The target is a DUF192 domain-containing protein from Pseudomonadota.

Target sequence: MRGGRVHFFDGARRVAGLAAQRTETLLERSRGLLGRDPLAAGDGLLITPCNAVHTFGMGYPIDLVYVARDRRVRKIVSGLRPRRLSWCPGAHAVLELAAGAAARLQLNEGLRMEWCDHA

Starting nanobody, numbered sequentially along the chain: QVQLQESGGGLVQAGGSLRLSCAASGSISSIVLMGWYRQAPGKEREFVATITGRGTIDYADSVKGRFTISRDNAKNTVYLQMNSLKPEDTAVYYCAVYAVDRSEEDRPGLYWGQGTQVTVSS

This is the structural model for those sequences.
């Protein structure tokens, strides 16, 4: 895992940001949040490369933000419950958030997502 | 690339049995989960059963006790034994595989089979 921040832009204007961890290994990408405490409301997990998520073995819902190679948000899933599959064929990365966080941050499809390592 | 080959569908009378198979092949680093979904005409694709690489099994309530999912890890193949079939089980059944694809930068992804028709007549 690598720490940093995620920022969302509407054109040149930054509209949201949050602290996040980014996956670095195959094992991290395949596990996602399994076996971890729930994310804090202001934190995210960026899984890359990735275009699908499963919640079998989880005990709580999550929000998902799917992002394509061009860094555009393609799909947002709010409150994905345990025992579900979710996918976005055009995505290259998935940002996992606490349930409700995507709405709280007012995220929508078409925004551009940028990753910044810790400064 | 990951490729899925489904088989075993067909026409059967109510109360009968069918066994579906789905073999995964290609550029697989690991298979995290395999399962079955189904879609009846005019309805959304719905969950039927899953099995993880560690053997944890989950079923939809509507098929518990009648369907059995199993997995042959040596062949990367998942099976669905469907017993006591009802007309309500009529659907296209899709294999779903959640796997790490070596040809896609070792990304986890979800792969779907092309579907196999199951028709249960009364």
């Amino acid at each position: 895992m690598r720490g940093g921040r995620v920022h969302f832009f509407d054109g040149a204007r930054r509209v949201a940001g949050l602290a996040a961890q980014r996956t670095e290994t195959l094992l991290e990408r395949s596990r996602g949040l399994l076996g971890r405490d729930p994310l804090a409301a202001g934190d995210g997990l960026l899984i890359t490369p990735c275009n699908a998520v499963h919640t079998f073995g989880m005990g709580y819902p999550i929000d998902l933000v799917y992002v394509a190679r061009d860094r555009r948000v393609r799909k947002i899933v709010s409150g994905l419950r345990p025992r579900r599959l979710s996918w976005c064929p055009g995505a290259h990365a998935v940002l996992e958030l606490a349930a409700g966080a995507a709405a709280r941050l007012q995220l929508n499809e078409g925004l551009r997502m940028e990753w910044c390592d810790h400064a | 690339q990951v490729q899925l080959q489904e088989s075993g569908g067909g026409l059967v009378q109510a109360g009968g049995s069918l066994r579906l198979s789905c073999a995964a092949s290609g550029s697989i680093s690991s298979i995290v989960l395999m399962g079955w979904y189904r879609q009846a005409p005019g309805k959304e694709r719905e969950f039927v059963a899953t099995i993880t690489g560690r053997g944890t099994i989950d079923y939809a309530d509507s098929v518990k006790g009648r369907f059995t999912i199993s997995r042959d890890n040596a062949k990367n193949t998942v099976y669905l034994q469907m017993n006591s079939l009802k007309p309500e089980d009529t659907a296209v059944y899709y294999c779903a595989v959640y796997a790490v694809d070596r040809s896609e930068e070792d990304r986890p992804g979800l792969y779907w089979g092309q579907g196999t028709q199951v028709t249960v007549s009364s």

All structures and effects on binding described here come from computation, and none has been measured.

Round 1 makes p.Glu104Tyr in the binder's CDR3, where the glutamate only grazes target Pro49. The design scores level with the starting nanobody, which remains the reference. Tyrosine makes the same glancing contact, so this position probably contributes little.

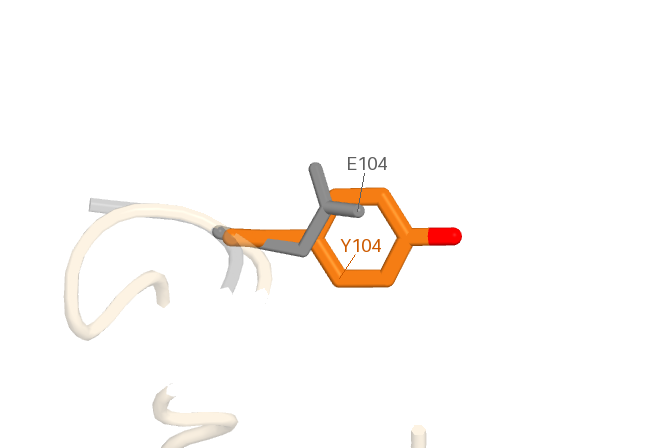
The p.Glu104Tyr site, with no target residue near enough to draw; close-ups show old side chains in gray, new ones in orange and target residues in blue. Throughout, dashed lines are the polar contacts of just the one model drawn; the discussion ignores those that don't recur across predictions.

Round 2 tries p.Arg107Leu, replacing a CDR3 arginine that rests against target Pro49 and Cys50. The predicted loss is large, and the change is dropped. The complex cannot be modelled reliably, but the result suggests that arginine's reach or charge supplies something a short hydrophobic side chain lacks.

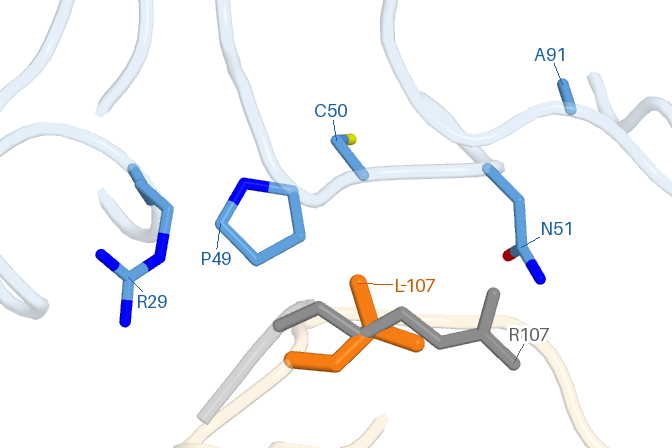
The p.Arg107Leu change with target Arg29, Pro49, Cys50, Asn51 and Ala91.

Round 3 combines p.Tyr98Glu + p.Glu105Gly + p.Arg107Ile in CDR3. Tyr98 lies along target Ala52, Val53 and His54, hydrogen-bonding to the Ala52 backbone. Glu105 forms a backbone hydrogen bond with target Arg29 and a salt bridge with Arg69, while Arg107 meets Pro49 and Cys50. The set ranks far worse and is discarded. No dependable binding geometry emerges, and the damage cannot be assigned to one change.

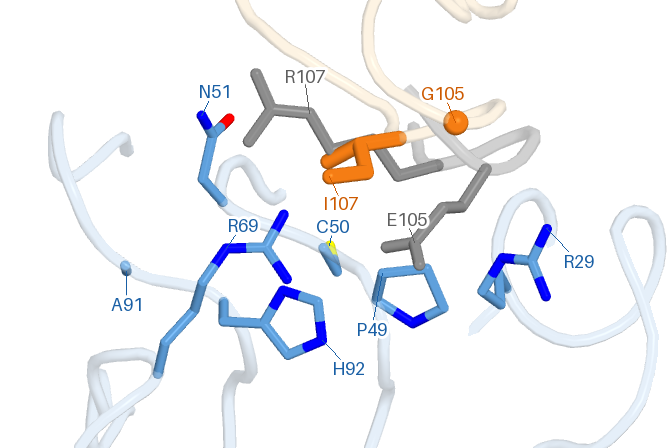
The p.Arg107Ile and p.Glu105Gly changes with target Arg29, Pro49, Cys50 and Arg69.

Round 4 tests p.Val32Leu + p.Arg107Ile + p.Leu110Val. Val32 in CDR1 brushes target Ser30 and His54; in CDR3, Arg107 touches Pro49 and Cys50, and Leu110 touches Leu85 and Trp87. This design scores below the reference and is set aside. Leu32 settles against Ser30, and the other new residues keep their partners. However, binder Asp106 loses target Leu26 and binder Pro108 loses Arg29, hinting that CDR3 sits less snugly.

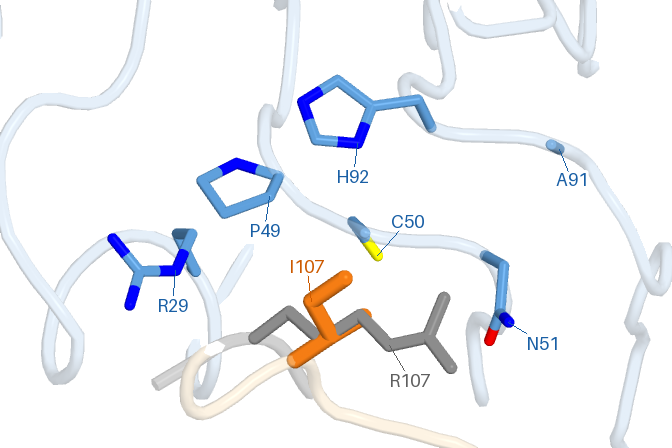
The p.Arg107Ile change with target Arg29, Pro49, Cys50 and Asn51.

In round 5, p.Tyr98Phe removes the hydroxyl from the ring that lies over target Ala52, Val53 and His54. The change is predicted to be tolerated, without advantage, so the reference stands. Phenylalanine keeps those contacts but gives up the hydrogen bond to Ala52, which therefore seems dispensable.

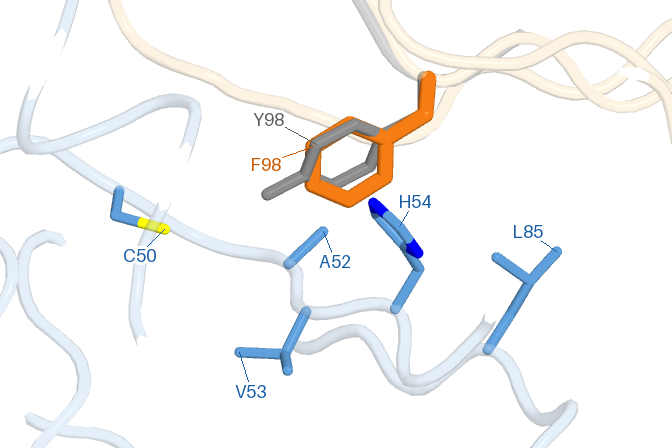
The p.Tyr98Phe change with target Ala52, Val53 and His54.

Round 6 brings together p.Leu33Asn + p.Tyr98Phe + p.Leu110Tyr. Leu33 in CDR1 leans on target His54 and Phe56, Tyr98 on Ala52 through His54, and Leu110 on Leu85 and Trp87. The combination is predicted to be severely damaging and is rejected. Its placement on the target is uncertain. Since Phe98 alone is harmless, suspicion falls on the polar asparagine, the bulky tyrosine, or both.

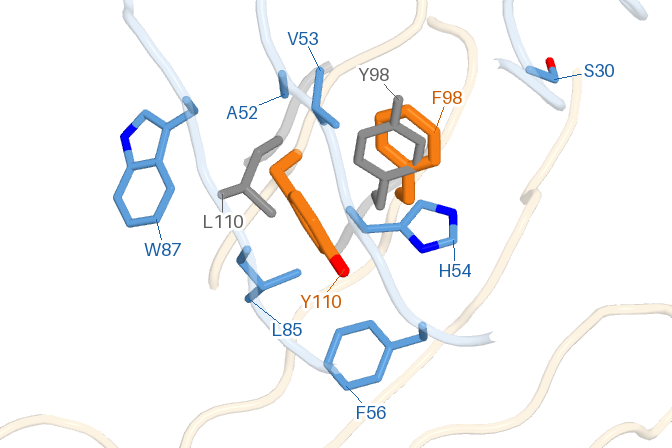
The p.Leu110Tyr and p.Tyr98Phe changes with target Ala52, His54, Leu85 and Trp87.

Round 7 introduces p.Val32Asp, where the binder's valine just skims target Ser30 and His54. The result is a predicted gain, and this design becomes the reference. Aspartate hydrogen-bonds to His54, probably making use of polar neighbors that valine cannot engage.

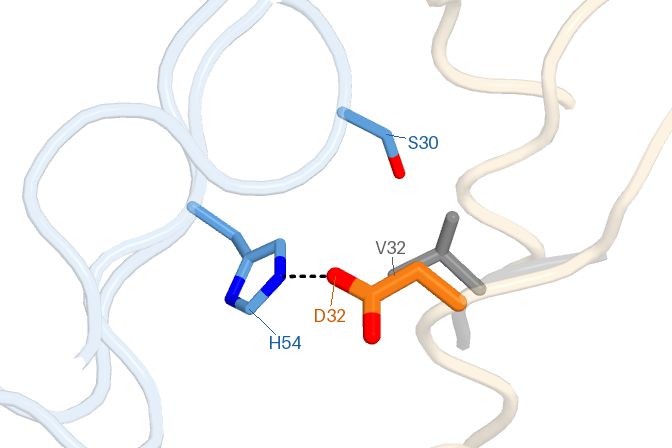
The p.Val32Asp change with target Ser30 and His54.

Round 8 makes p.Arg107Lys; in the current reference, this arginine lies against target Pro49. The variant ranks worse, and arginine stays. Lysine touches both Pro49 and Cys50, so the contacts do not explain the loss. Positive charge alone appears insufficient to replace arginine in this setting.

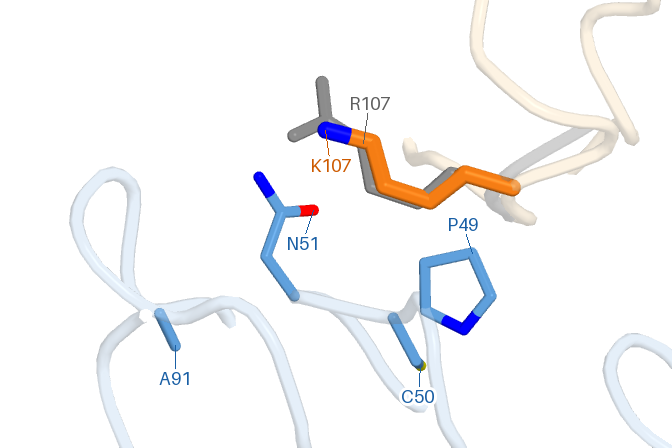
The p.Arg107Lys change with target Pro49, Cys50, Asn51 and Ala91.

Round 9 tries p.Tyr98Ile, replacing the ring that covers target Ala52, Val53 and His54 and bonds to the Ala52 backbone. It scores far above the reference and takes its place. Isoleucine touches only Val53 and His54, but CDR1 adjusts: Asp32 moves its hydrogen bond from target His54 to Ser30, and Leu33 reaches target Leu85. Because phenylalanine brings no benefit here, a smaller, branched hydrophobic side chain may be what lets the surfaces fit more closely.

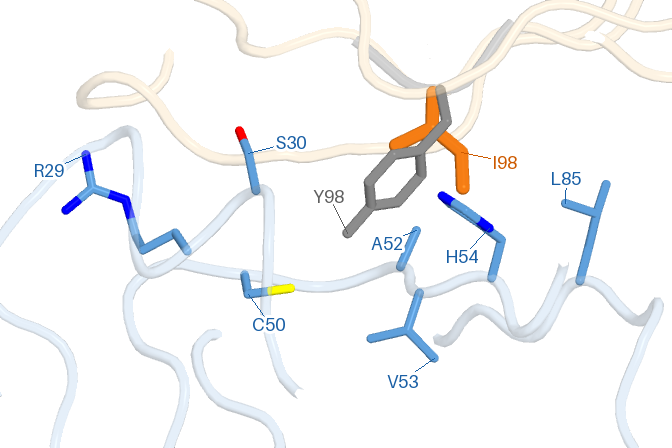
The p.Tyr98Ile change with target Ser30, Ala52, Val53, His54 and Leu85.

Round 10 alters CDR3 with p.Asp106Tyr + p.Pro108Gln + p.Gly109Thr. Asp106 touches target Leu26 and makes a backbone hydrogen bond with Arg29. Pro108 contacts Arg29 and Cys50 and pairs backbone to backbone with Asn51, while Gly109 grazes Asn51 and Ala52. There is no clear predicted gain or loss, so the reference is kept. Gln108 adds hydrogen bonds to the backbone of Pro49 and Ala52. Lost contacts may offset these, including those between position 106 and Leu26 and between binder Asp58 and target Arg83.

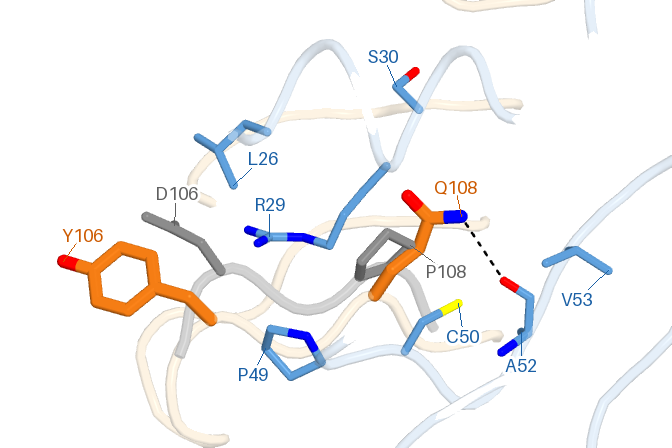
The p.Pro108Gln and p.Asp106Tyr changes with target Leu26, Arg29, Pro49, Cys50 and Ala52.

Round 11 applies p.Val100His + p.Pro108Arg + p.Gly109Ser to CDR3. Val100 touches target Leu26, Pro108 meets Arg29, Cys50 and Asn51, and Gly109 sits loosely beside Asn51 and Ala52. Together they are predicted to be advantageous, and all enter the reference. His100 spans Leu26, Arg29 and Ser30 on the target's helix. Arg108 adds hydrogen bonds to the Pro49 and Ala52 backbone, helped by an amide hydrogen that proline lacks, while Ser109 stays peripheral. Binder Arg107 also bonds to the backbone of target Ala91. These additions plausibly outweigh losses such as Glu105's salt bridge to target Arg69, though no single change can be credited.

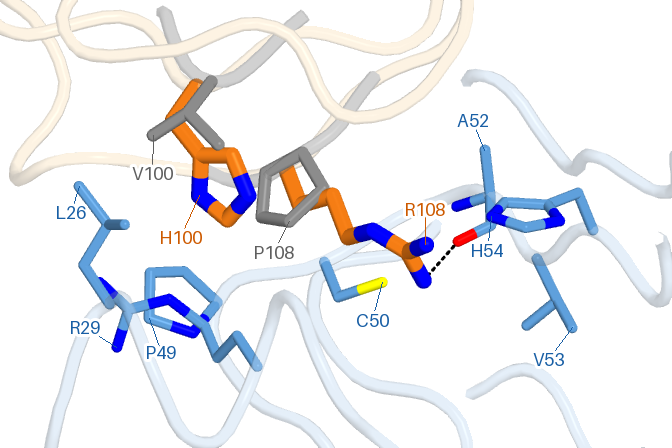
The p.Pro108Arg and p.Val100His changes with target Leu26, Arg29, Pro49, Cys50 and Ala52.

Round 12 makes p.Glu104Leu at the CDR3 position that grazes target Pro49. The design ranks alongside the reference and is not adopted. Leucine finds no lasting partner, again suggesting that this position lies outside the working interface.

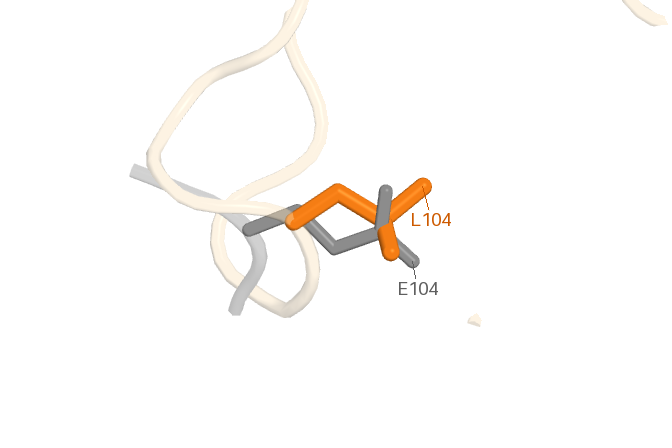
The p.Glu104Leu site, with no target residue near enough to draw.

In round 13, p.Leu33Phe enlarges the CDR1 side chain nestled against target His54, Phe56 and Leu85. It is predicted to be tolerated but no better, so leucine remains. The ring keeps the same partners, and binder Thr52 and Ile98 pick up contacts nearby. This patch seems to accept either hydrophobic shape without rewarding extra bulk.

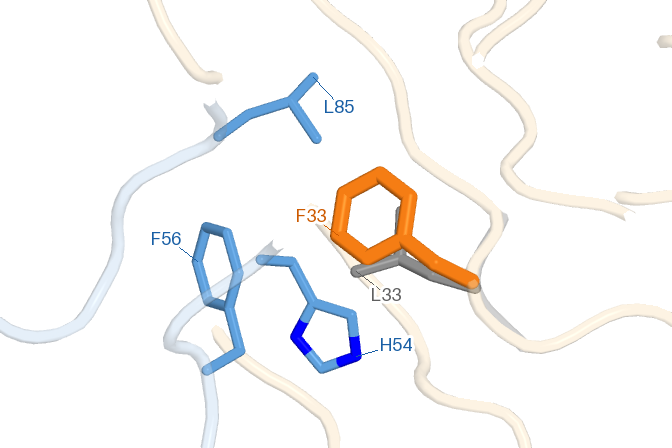
The p.Leu33Phe change with target His54, Phe56 and Leu85.

Round 14 tests p.Tyr59Phe + p.Asp106Arg + p.Leu110Lys. Tyr59 in CDR2 makes a backbone hydrogen bond with target Arg83, and Asp106 engages Leu26 and Arg29. Leu110 covers Leu85 and Trp87 and makes a backbone hydrogen bond with Asn51. A predicted loss follows, and the set is dropped. Phe59 and Arg106 preserve their contacts, but Lys110 retains only Trp87, and binder Trp112 loses target Leu85. Placing a charge on this hydrophobic patch is a plausible cause, although it is not tested alone.

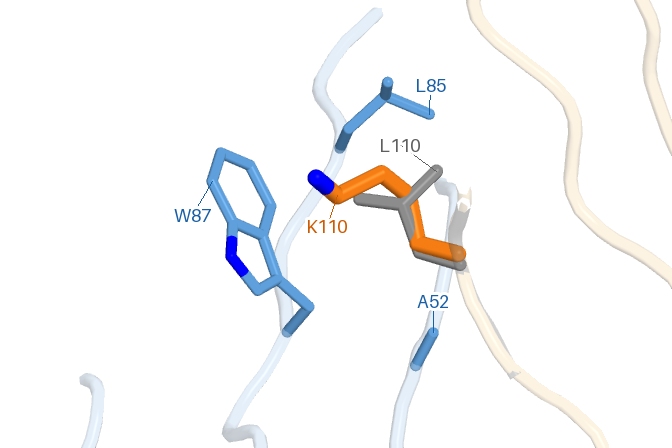
The p.Leu110Lys change with target Ala52, Leu85 and Trp87.

Round 15 combines p.Thr50Pro + p.Arg107Lys + p.Arg108Lys. Thr50 in CDR2 touches target Phe56. Arg107 meets Pro49 and the Ala91 backbone, close to the like-charged Arg69, while Arg108 engages Pro49 through Ala52. The design scores about even with the reference, which is retained. Pro50 still touches Phe56, Lys107 keeps the Ala91 bond, and Lys108 trades the Ala52 bond for one to the Arg29 backbone. Given round 8, the cost of Lys107 apparently depends on its surroundings or is offset by the accompanying changes.

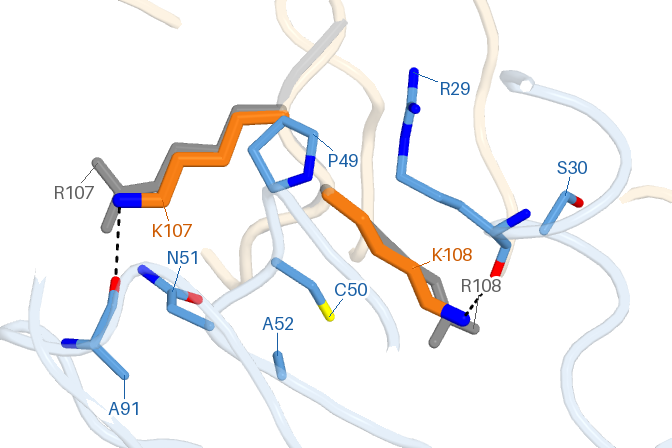
The p.Arg108Lys and p.Arg107Lys changes with target Arg29, Pro49, Cys50, Asn51 and Ala91.

Round 16 makes p.Arg108Asp, reversing the charge of the binder residue that touches target Cys50 and bonds to the backbone of Pro49, Asn51 and Ala52. It ranks far worse and is rejected. Aspartate keeps the backbone pairing and forms a salt bridge with target Arg29, but loses the Ala52 bond. Binder His100 also loses its packing against Arg29 and Ser30, despite a new hydrogen bond to Arg29, and Asp106 loses Leu26. The salt bridge may come at the expense of the loop's fit against the helix.

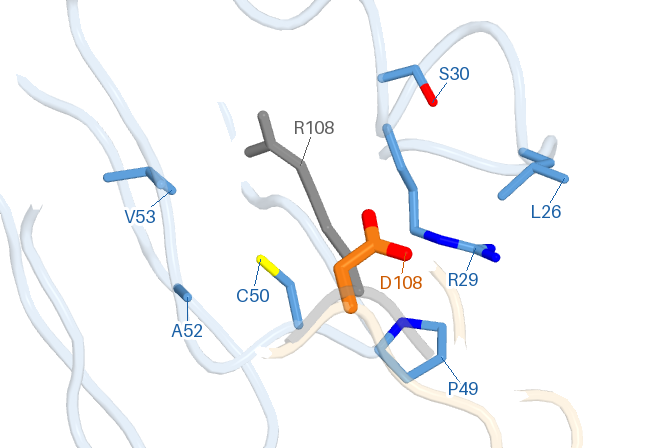
The p.Arg108Asp change with target Leu26, Arg29, Ser30, Pro49, Cys50 and Ala52.

The best design overall comes from round 11 and carries p.Val32Asp + p.Tyr98Ile + p.Val100His + p.Pro108Arg + p.Gly109Ser. It scores far above the starting nanobody, with a confidently modelled interface.

Final sequence: QVQLQESGGGLVQAGGSLRLSCAASGSISSIDLMGWYRQAPGKEREFVATITGRGTIDYADSVKGRFTISRDNAKNTVYLQMNSLKPEDTAVYYCAVIAHDRSEEDRRSLYWGQGTQVTVSS

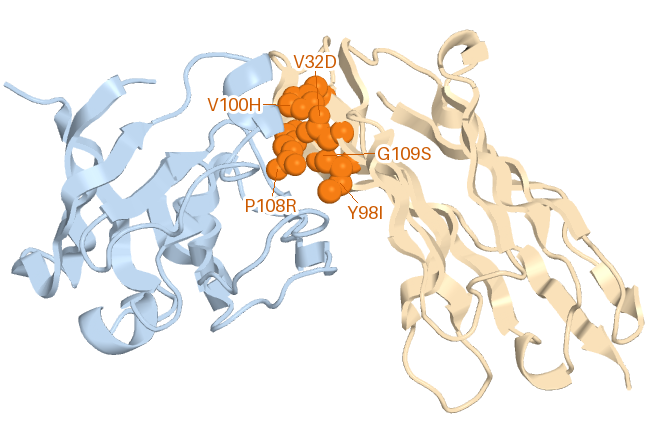
The whole final complex, with the target in pale blue, the binder in pale orange and side chains that differ from the start as orange spheres.

The predictions favor a binder that covers the target's His54, Phe56, Leu85 and Trp87 with hydrophobic side chains. Leucine or phenylalanine suits position 33, isoleucine outperforms aromatic rings at 98, and Leu110 works alongside framework Tyr37, Phe47 and Trp112. Around this core, they favor polar partners: Asp32 for target Ser30, with Asp58 retained opposite Arg83.

In CDR3, the preferred arrangement places His100 and Asp106 against the helix bearing Leu26 and Arg29, with Arg107 and a long, hydrogen-bond-donating residue at 108 along the segment from Pro49 to Ala52. Position 104 appears free to vary. The predictions argue against short hydrophobic residues at 107 and aspartate at 108, even with its salt bridge. More tentatively, because the evidence comes from combined changes, they also disfavor polar or charged replacements at 33, 98 and 110.